The target is the ribonuclease VapC from Verrucomicrobiota.

Target sequence: MTSWNSSPERRSRGKCRIANSWVVLCRKKAGVPSSANTRAAPTWSRLCSSSGAKTVREKTVSWLDSSAVLTLLYGEAGMDIVRELLEQSERDRGAVYLSAVTLTEVVSSLSRTHGESVARDELQVVLSLPAQIESASLSQCAEAGWLRSRHRLSTADAIIAAQAMAAGAELVHKDPEFESVLGLRQRALPYKTRRALKR

Starting nanobody, numbered sequentially along its chain: QVQLQESGGGLVQAGGSLRLSCAASGSIFHLYDIGWYRQAPGKQRELVAHSTSRGSTNYADSVKGRFTISRDNAKNTVYLQMNSLKPEDTAVYYCNADLSFGSSVRFRYWGQGTQVTVSS

Structure prediction before any mutation:
Amino acid sequence: MTSWNSSPERRSRGKCRIANSWVVLCRKKAGVPSSANTRAAPTWSRLCSSSGAKTVREKTVSWLDSSAVLTLLYGEAGMDIVRELLEQSERDRGAVYLSAVTLTEVVSSLSRTHGESVARDELQVVLSLPAQIESASLSQCAEAGWLRSRHRLSTADAIIAAQAMAAGAELVHKDPEFESVLGLRQRALPYKTRRALKR
Amino acid sequence: QVQLQESGGGLVQAGGSLRLSCAASGSIFHLYDIGWYRQAPGKQRELVAHSTSRGSTNYADSVKGRFTISRDNAKNTVYLQMNSLKPEDTAVYYCNADLSFGSSVRFRYWGQGTQVTVSS
């Protein structure tokens, strides 16, 4: 049985490259090339191996609840948090997901508040977000049933929570019903405050 | 699709002022970058003023200090206040709305334009 070396960071050649900009000039050992040129780098191996390359944290995987999508669409408090997550996803600095069930909730909310024509147009915006839209699997639907048996959640919220948990994502929401779900990583968006209303 | 409607154009003497308005439909106006462009006869359409959804403004050098863009998200409206007008400001003025979440524009909309004519 052989063990696998999991820390393969190259410590050597300065041109190795990953950390912030210190990288470029580190050199290997010792081999030198002809000379001089290369080694202006500080001593060496140690600095290059300070693993800047592996200090990057894992990117956050976020799941937007319907309430977070509506916060963005209606311009409510907390929308900038949602917007930043989407911008990070567009730049490949994070991943954002939402449930196909959210489309039901968004369309019905927009239709009631702004009419069908606006709802059709803004649905196209939701479909174009830098986010992955996922249908629930059979097992996720069953897990949602177990969540509903233990917590006061609507069917939509339970499905969304089960999907977020299956993805290992942080659920971003503005719905206090999720707070009782202990196995769910979550981030509550702010509500309006006196400061937000100061004017 | 966002519907954009310009108004406020007309004929004015040099040195005068006009205020253009661009009204937009929908609930997501606050997400758009809104711009005013103009096109004089025989010329390409050019940016005049731009208001990003995050509150930044930018102006073409030819209008800096004379034109002011402002937006009212509660009314889904953008304004272009044009002061000290010159004959070379004569053009059709277009409102534009762009939606993006980074470098690529996902949706781009244009109004039908409003004529501004500045007489000497």

All the structures and binding outcomes that follow are computed, and none has been measured.

The first variant makes two swaps in the binder's CDR3 loop, F101→L and S104→K. F101 rests against the target's L86, L129 and P130, while S104 hydrogen-bonds to its E90. Relative to the starting design, predicted binding deteriorates. The smaller leucine no longer reaches L129, and the lysine meets E90 through packing and a backbone hydrogen bond, without a salt bridge. Poorer filling of a nonpolar patch may be the cost, though either swap could be responsible.

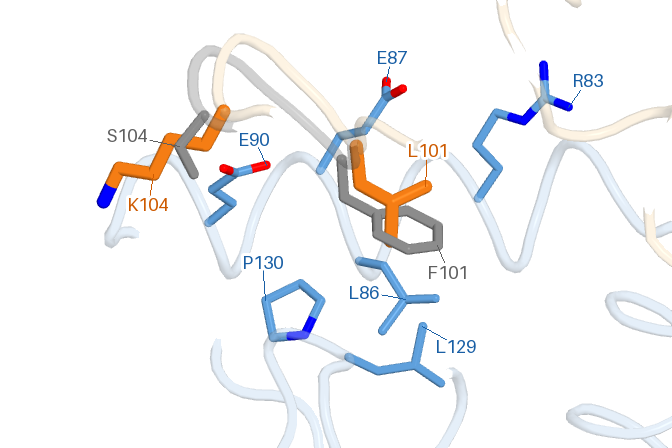
F101→L and S104→K near target L86, E90, L129 and P130, with old side chains in gray, new ones in orange and target residues in blue. These views use one predicted model apiece and draw its polar contacts as dashes; the text goes by what most predictions agree on, which may be fewer bonds.

In the binder's CDR1 loop, S27→D is paired with H30→L. S27 hydrogen-bonds to the target's E122 and L73 backbone. H30 bonds to the backbone of target L72 and G75 and lies against Y74 and M79. If tested, this variant should come out far behind the starting design. It has no reliably predicted position on the target. Plausibly the aspartate is repelled by E122, while leucine's side chain cannot replace histidine's hydrogen bonds.

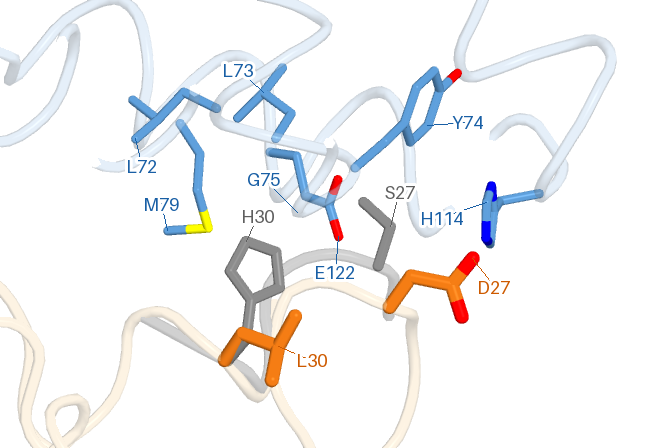
S27→D and H30→L, overlaid on the earlier pose beside target L72, Y74, G75 and E122.

Another CDR1 variant combines S27→R, L31→F and Y32→L. Besides making its hydrogen bonds, S27 touches target Y74 and H114; L31 leans on target L72, and Y32 grazes V125. With these swaps, the modelled complex seems much more loosely bound. R27 bonds to H114 and F31 reaches target R83, but the binder moves, and its I28 stops packing against target L73 and E122. The larger side chains may push the loop out of its seat.

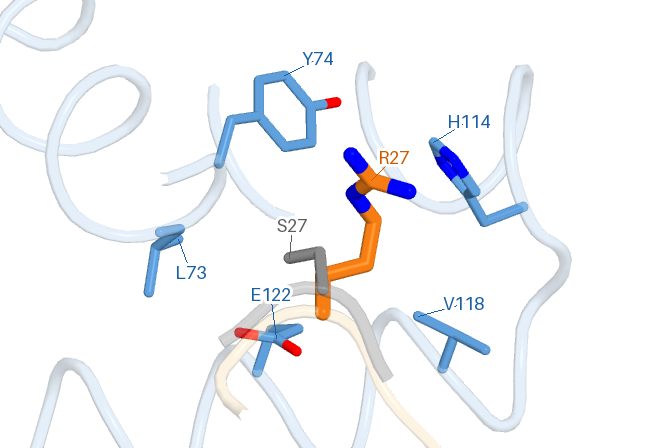
S27→R among target Y74, H114 and E122, with the old binder overlaid on the new pose.

Still working from the starting design, the next variant carries S53→Y in CDR2 and F107→L in CDR3. S53 hydrogen-bonds to target R83, and F107 covers target Q124, V125 and S128. Predicted binding improves, making this the best design so far, and both swaps are carried forward. Y53 lies against R83 and bonds to target E87, while L107 keeps V125 and S128. In the shifted pose, binder F101 adds contacts with target R83, E87 and E90. Binder R54 loses its salt bridge to E87 but also escapes the like charge of R83. Broader packing and less repulsion could explain the gain, which cannot be assigned to either swap alone.

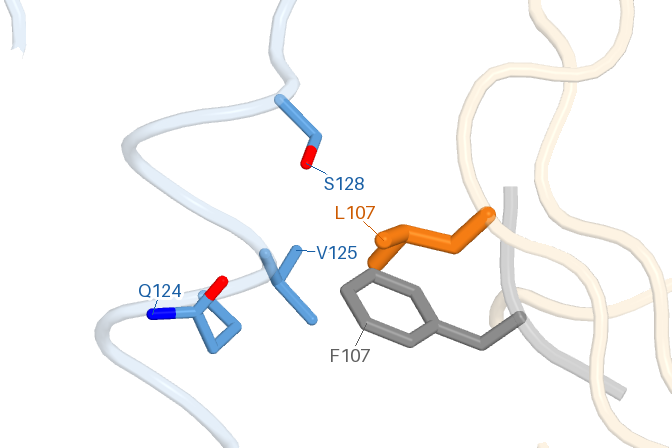
F107→L beside target Q124, V125 and S128.

Next come S27→G and F101→Y. The binder's S27 now bonds to target E122, and its F101 sits among target R83, L86, E87, E90, L129 and P130. In a test, this pair would be expected to fall far behind the best design so far. Glycine makes no lasting contact, and binder I28 loses target V125, although tyrosine keeps all of phenylalanine's neighbors. A loosened CDR1, a hydroxyl that is costly to bury, or both may be to blame.

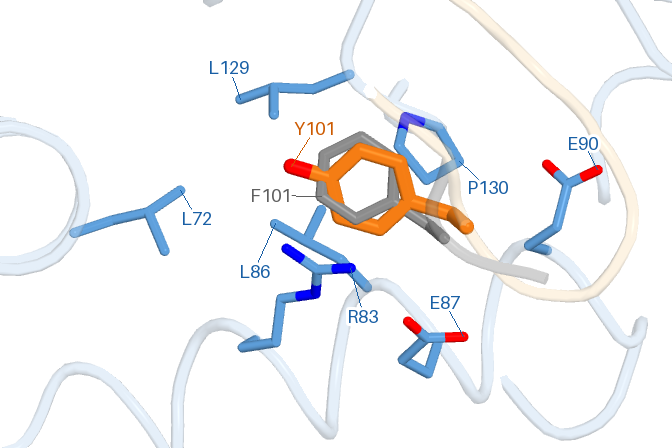
F101→Y near target R83, L86 and P130, with the old binder overlaid on the new pose.

Y53→F removes the binder hydroxyl that bonds to target E87, and the accompanying F101→L replaces the ring lying on target L86, L129 and P130. With both, the complex seems far more loosely bound in the prediction. No dependable pose emerges, so the new contacts are unknown. The swaps may weaken two neighboring holds on the helix that carries R83 and E87.

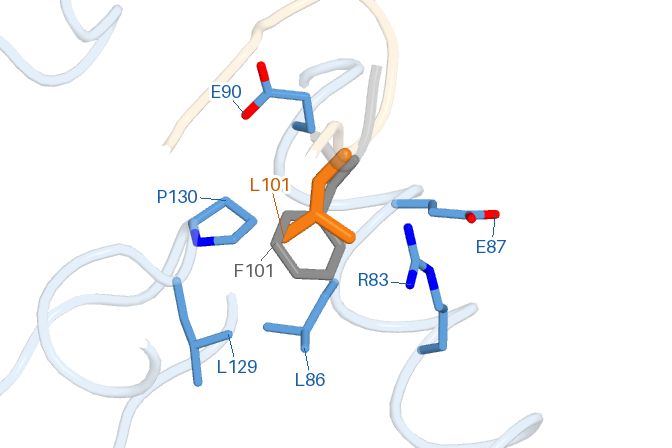
F101→L, placed on the earlier pose among target L86, L129 and P130.

The following variant joins F101→Y to G102→K. Next to the extensively packed F101, the binder's G102 only brushes target E90. Against the best design so far, computed binding deteriorates sharply, and the binder cannot be placed with confidence. A lysine near a glutamate looks attractive, but glycine permits backbone angles that other residues resist, and this loop may need that freedom. The tyrosine is equally suspect.

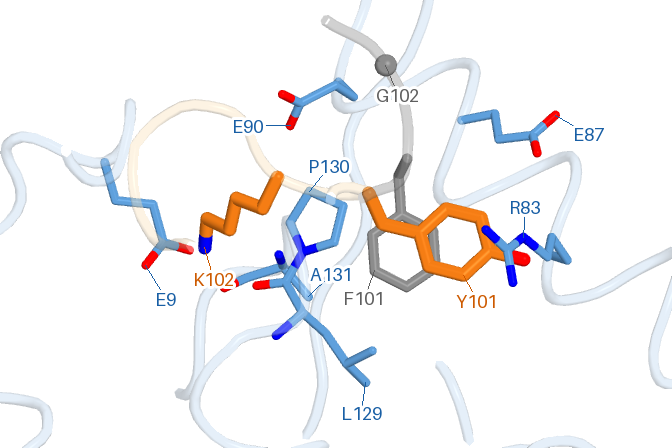
F101→Y and G102→K, superimposed on the earlier pose near target R83, E87, E90 and P130.

F101→Y is then paired with S100→A. The binder's S100 bonds through its backbone to target R83, which the F101 ring also touches. If tested, the variant should trail the best design so far by a wide margin. The pose shifts, yet alanine keeps the backbone bond and tyrosine keeps the ring's partners, so the contacts do not explain the loss. Tyrosine has now fared badly with three different companions, which suggests that its hydroxyl is unwelcome in this partly nonpolar site.

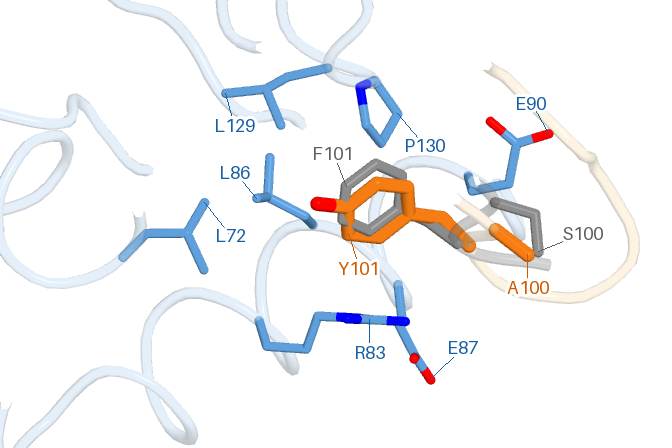
S100→A and F101→Y with target R83, L86, E87, L129 and P130.

S27→R and F101→N replace the binder serine bonded to target E122 and the ring seated on target L86, L129 and P130. With these two, the modelled complex appears much less tightly bound, and its arrangement is uncertain. Small, polar asparagine is probably a poor substitute for phenylalanine against leucines and proline, and arginine may again be hard to fit at position 27.

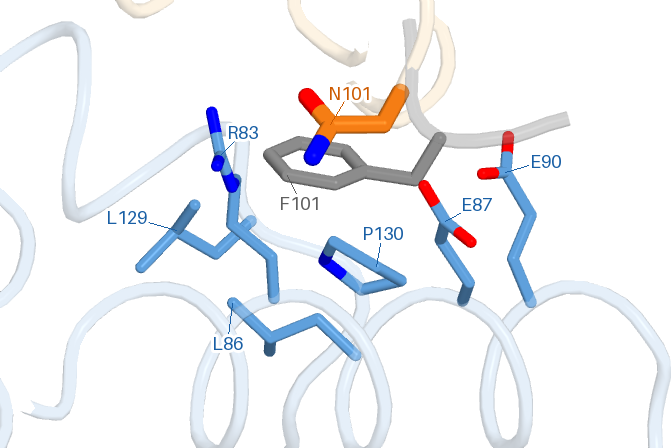
F101→N with target L86, E90, L129 and P130.

Another variant brings together S27→H and Y53→R. S27 holds target E122, while Y53 lies along target R83 and bonds to E87. Relative to the best design so far, predicted binding stays about the same, and the pair is not adopted. H27 keeps a bond to E122 and adds packing against target Y74 and H114. R53 forms a salt bridge with E87 but puts its positive charge beside R83. A gain at one site may be cancelling a cost at the other.

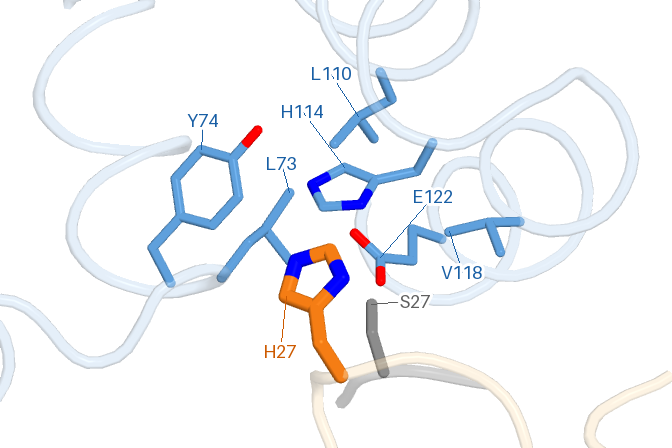
S27→H among target Y74, H114 and E122.

I28→A and L107→R alter two binder residues that share target V125; I28 also touches target E122, and L107 touches S128. If tested, this variant should come out behind the best design so far. A28 bonds to E122 through its backbone and R107 bonds to S128, but neither packs against V125. The likely lesson is that polar contacts do not repay uncovering this nonpolar side chain.

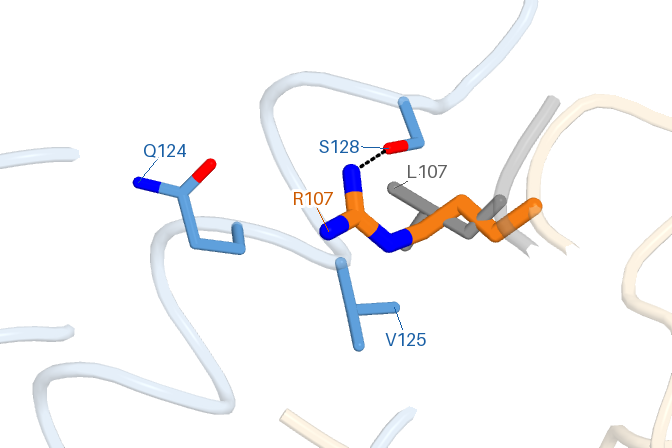
L107→R beside target Q124, V125 and S128.

The next variant combines Y53→E, F101→W and G102→N. The binder's Y53 and F101 both meet target R83 and E87, with F101 extending over L86, L129 and P130, while G102 lightly touches target E90. With these swaps, the computed complex seems far more loosely bound and has no clear arrangement. Glutamate could be repelled by E87, tryptophan could be too bulky, and asparagine could strain the loop; the three effects cannot be separated.

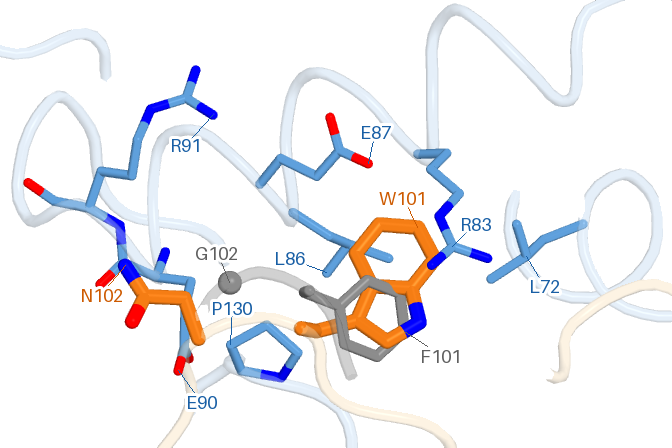
F101→W and G102→N, overlaid on the earlier pose near target R83, L86, E87, E90 and P130.

In CDR3, L99→R comes with V105→T. The binder's L99 only skims target V125 and S128, and its V105 has no consistent partner. Relative to the best design so far, predicted binding deteriorates greatly, and no trustworthy pose is found. Such sparse contacts offer little explanation. The two nonpolar residues might support the loop's shape, or arginine might bring a charge too close to V125.

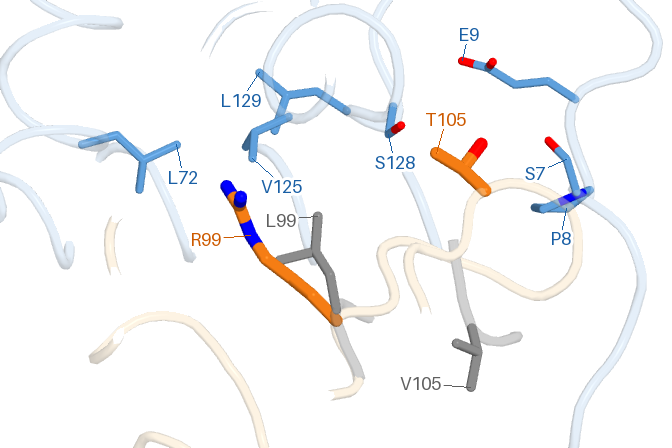
L99→R and V105→T, placed on the earlier pose near target V125, S128 and L129.

Back in CDR1, H30→G accompanies L31→I. H30 bonds to the backbone of target L72 and rests against Y74, G75 and M79, while L31 touches L72 and bonds through its backbone to target R83. If tested, this variant should fall behind the best design so far. Isoleucine keeps both of leucine's contacts and adds target V125, but glycine holds nothing consistently, and the pose shifts. Losing histidine's hydrogen bond and packing probably outweighs the contacts gained nearby.

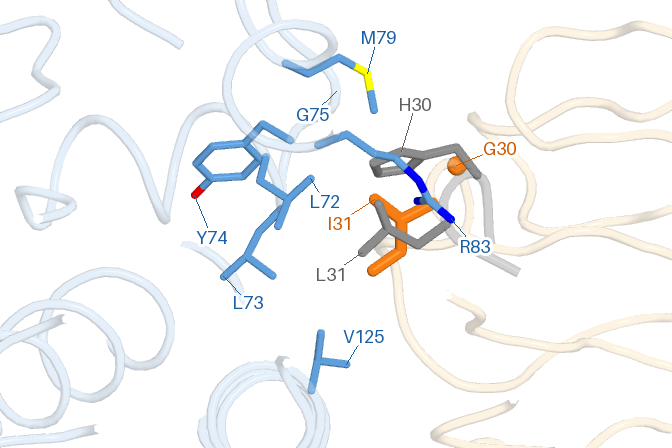
H30→G and L31→I beside target L72, Y74, G75, M79 and V125.

S27→H returns, this time with I28→T. The binder's S27 bonds to target E122, and its I28 lies against E122 and V125. With this pair, the modelled complex seems more tightly bound, and both swaps join the best design so far. In an adjusted pose, H27 bonds to E122 through both side chain and backbone and nestles against target Y74 and H114. T28 touches target L73 and E122. Histidine plausibly helps by adding a ring's packing to the hydrogen bonding that serine offered, though the smaller, still branched threonine may contribute too.

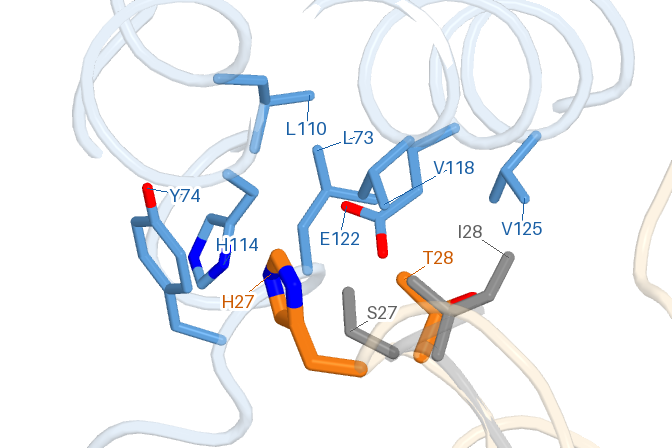
S27→H and I28→T among target L73, Y74, H114, E122 and V125.

Another variant carries Y32→L and I34→M in CDR1 and S100→T in CDR3. Y32 just grazes target V125, I34 has no regular target partner, and S100 bonds through its backbone to target R83. Relative to the best design so far, predicted binding improves, and all three swaps are kept. Neither L32 nor M34 holds the target, and T100 retains the backbone bond. Elsewhere, binder F101 regains contact with target E90, and the backbone of binder G102 bonds to target E87, while Y53 loses its own bond to E87. The benefit may be indirect, arising from how the loops are supported, and no single swap can be credited.

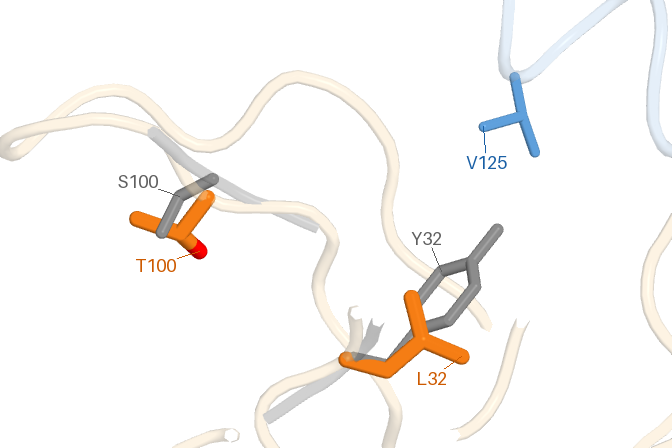
Y32→L and S100→T, shown with target V125.

This last variant is the best overall. It carries S27→H, I28→T, Y32→L, I34→M, S53→Y, S100→T and F107→L, and it is predicted to bind far better than the starting design, with a confidently modelled interface.

Final sequence: QVQLQESGGGLVQAGGSLRLSCAASGHTFHLLDMGWYRQAPGKQRELVAHSTYRGSTNYADSVKGRFTISRDNAKNTVYLQMNSLKPEDTAVYYCNADLTFGSSVRLRYWGQGTQVTVSS

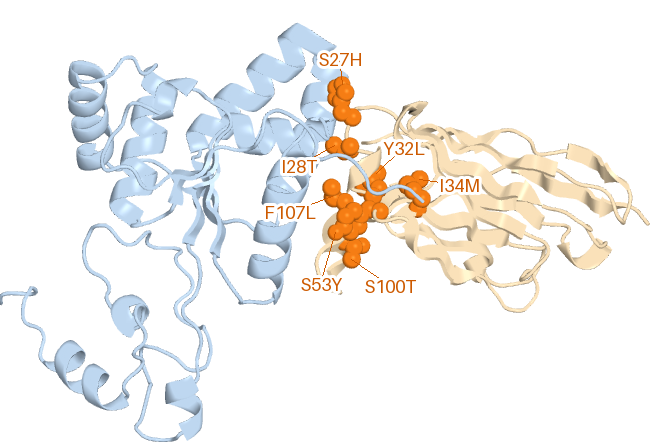
The whole final complex, with the target in pale blue, the binder in pale orange and the side chains that differ from the start as orange spheres.

Against this target, the predictions favor phenylalanine at binder position 101, covering target L86, L129 and P130; every variant that replaces it does worse, though always with other swaps present. Beside it, the backbones of binder T100 and G102 hold target R83 and E87, the ring of binder Y53 lies on R83, and binder R106 supplies a positive charge for target E90. In CDR1, the favored residues both pack and hydrogen-bond: histidine at 27 for target Y74, H114 and E122, and histidine at 30 for the target's L72 to G75 stretch. Moderately sized, branched side chains at binder positions 28, 31 and 107 cover target L72, L73 and V125.

The predictions argue against a smaller, larger or more polar residue at binder position 101, against aspartate, arginine or glycine at 27, and against giving up H30 or G102. They also disfavor variants that put arginine at 99 or 107, where nonpolar side chains appear to suit the surface around target V125 better.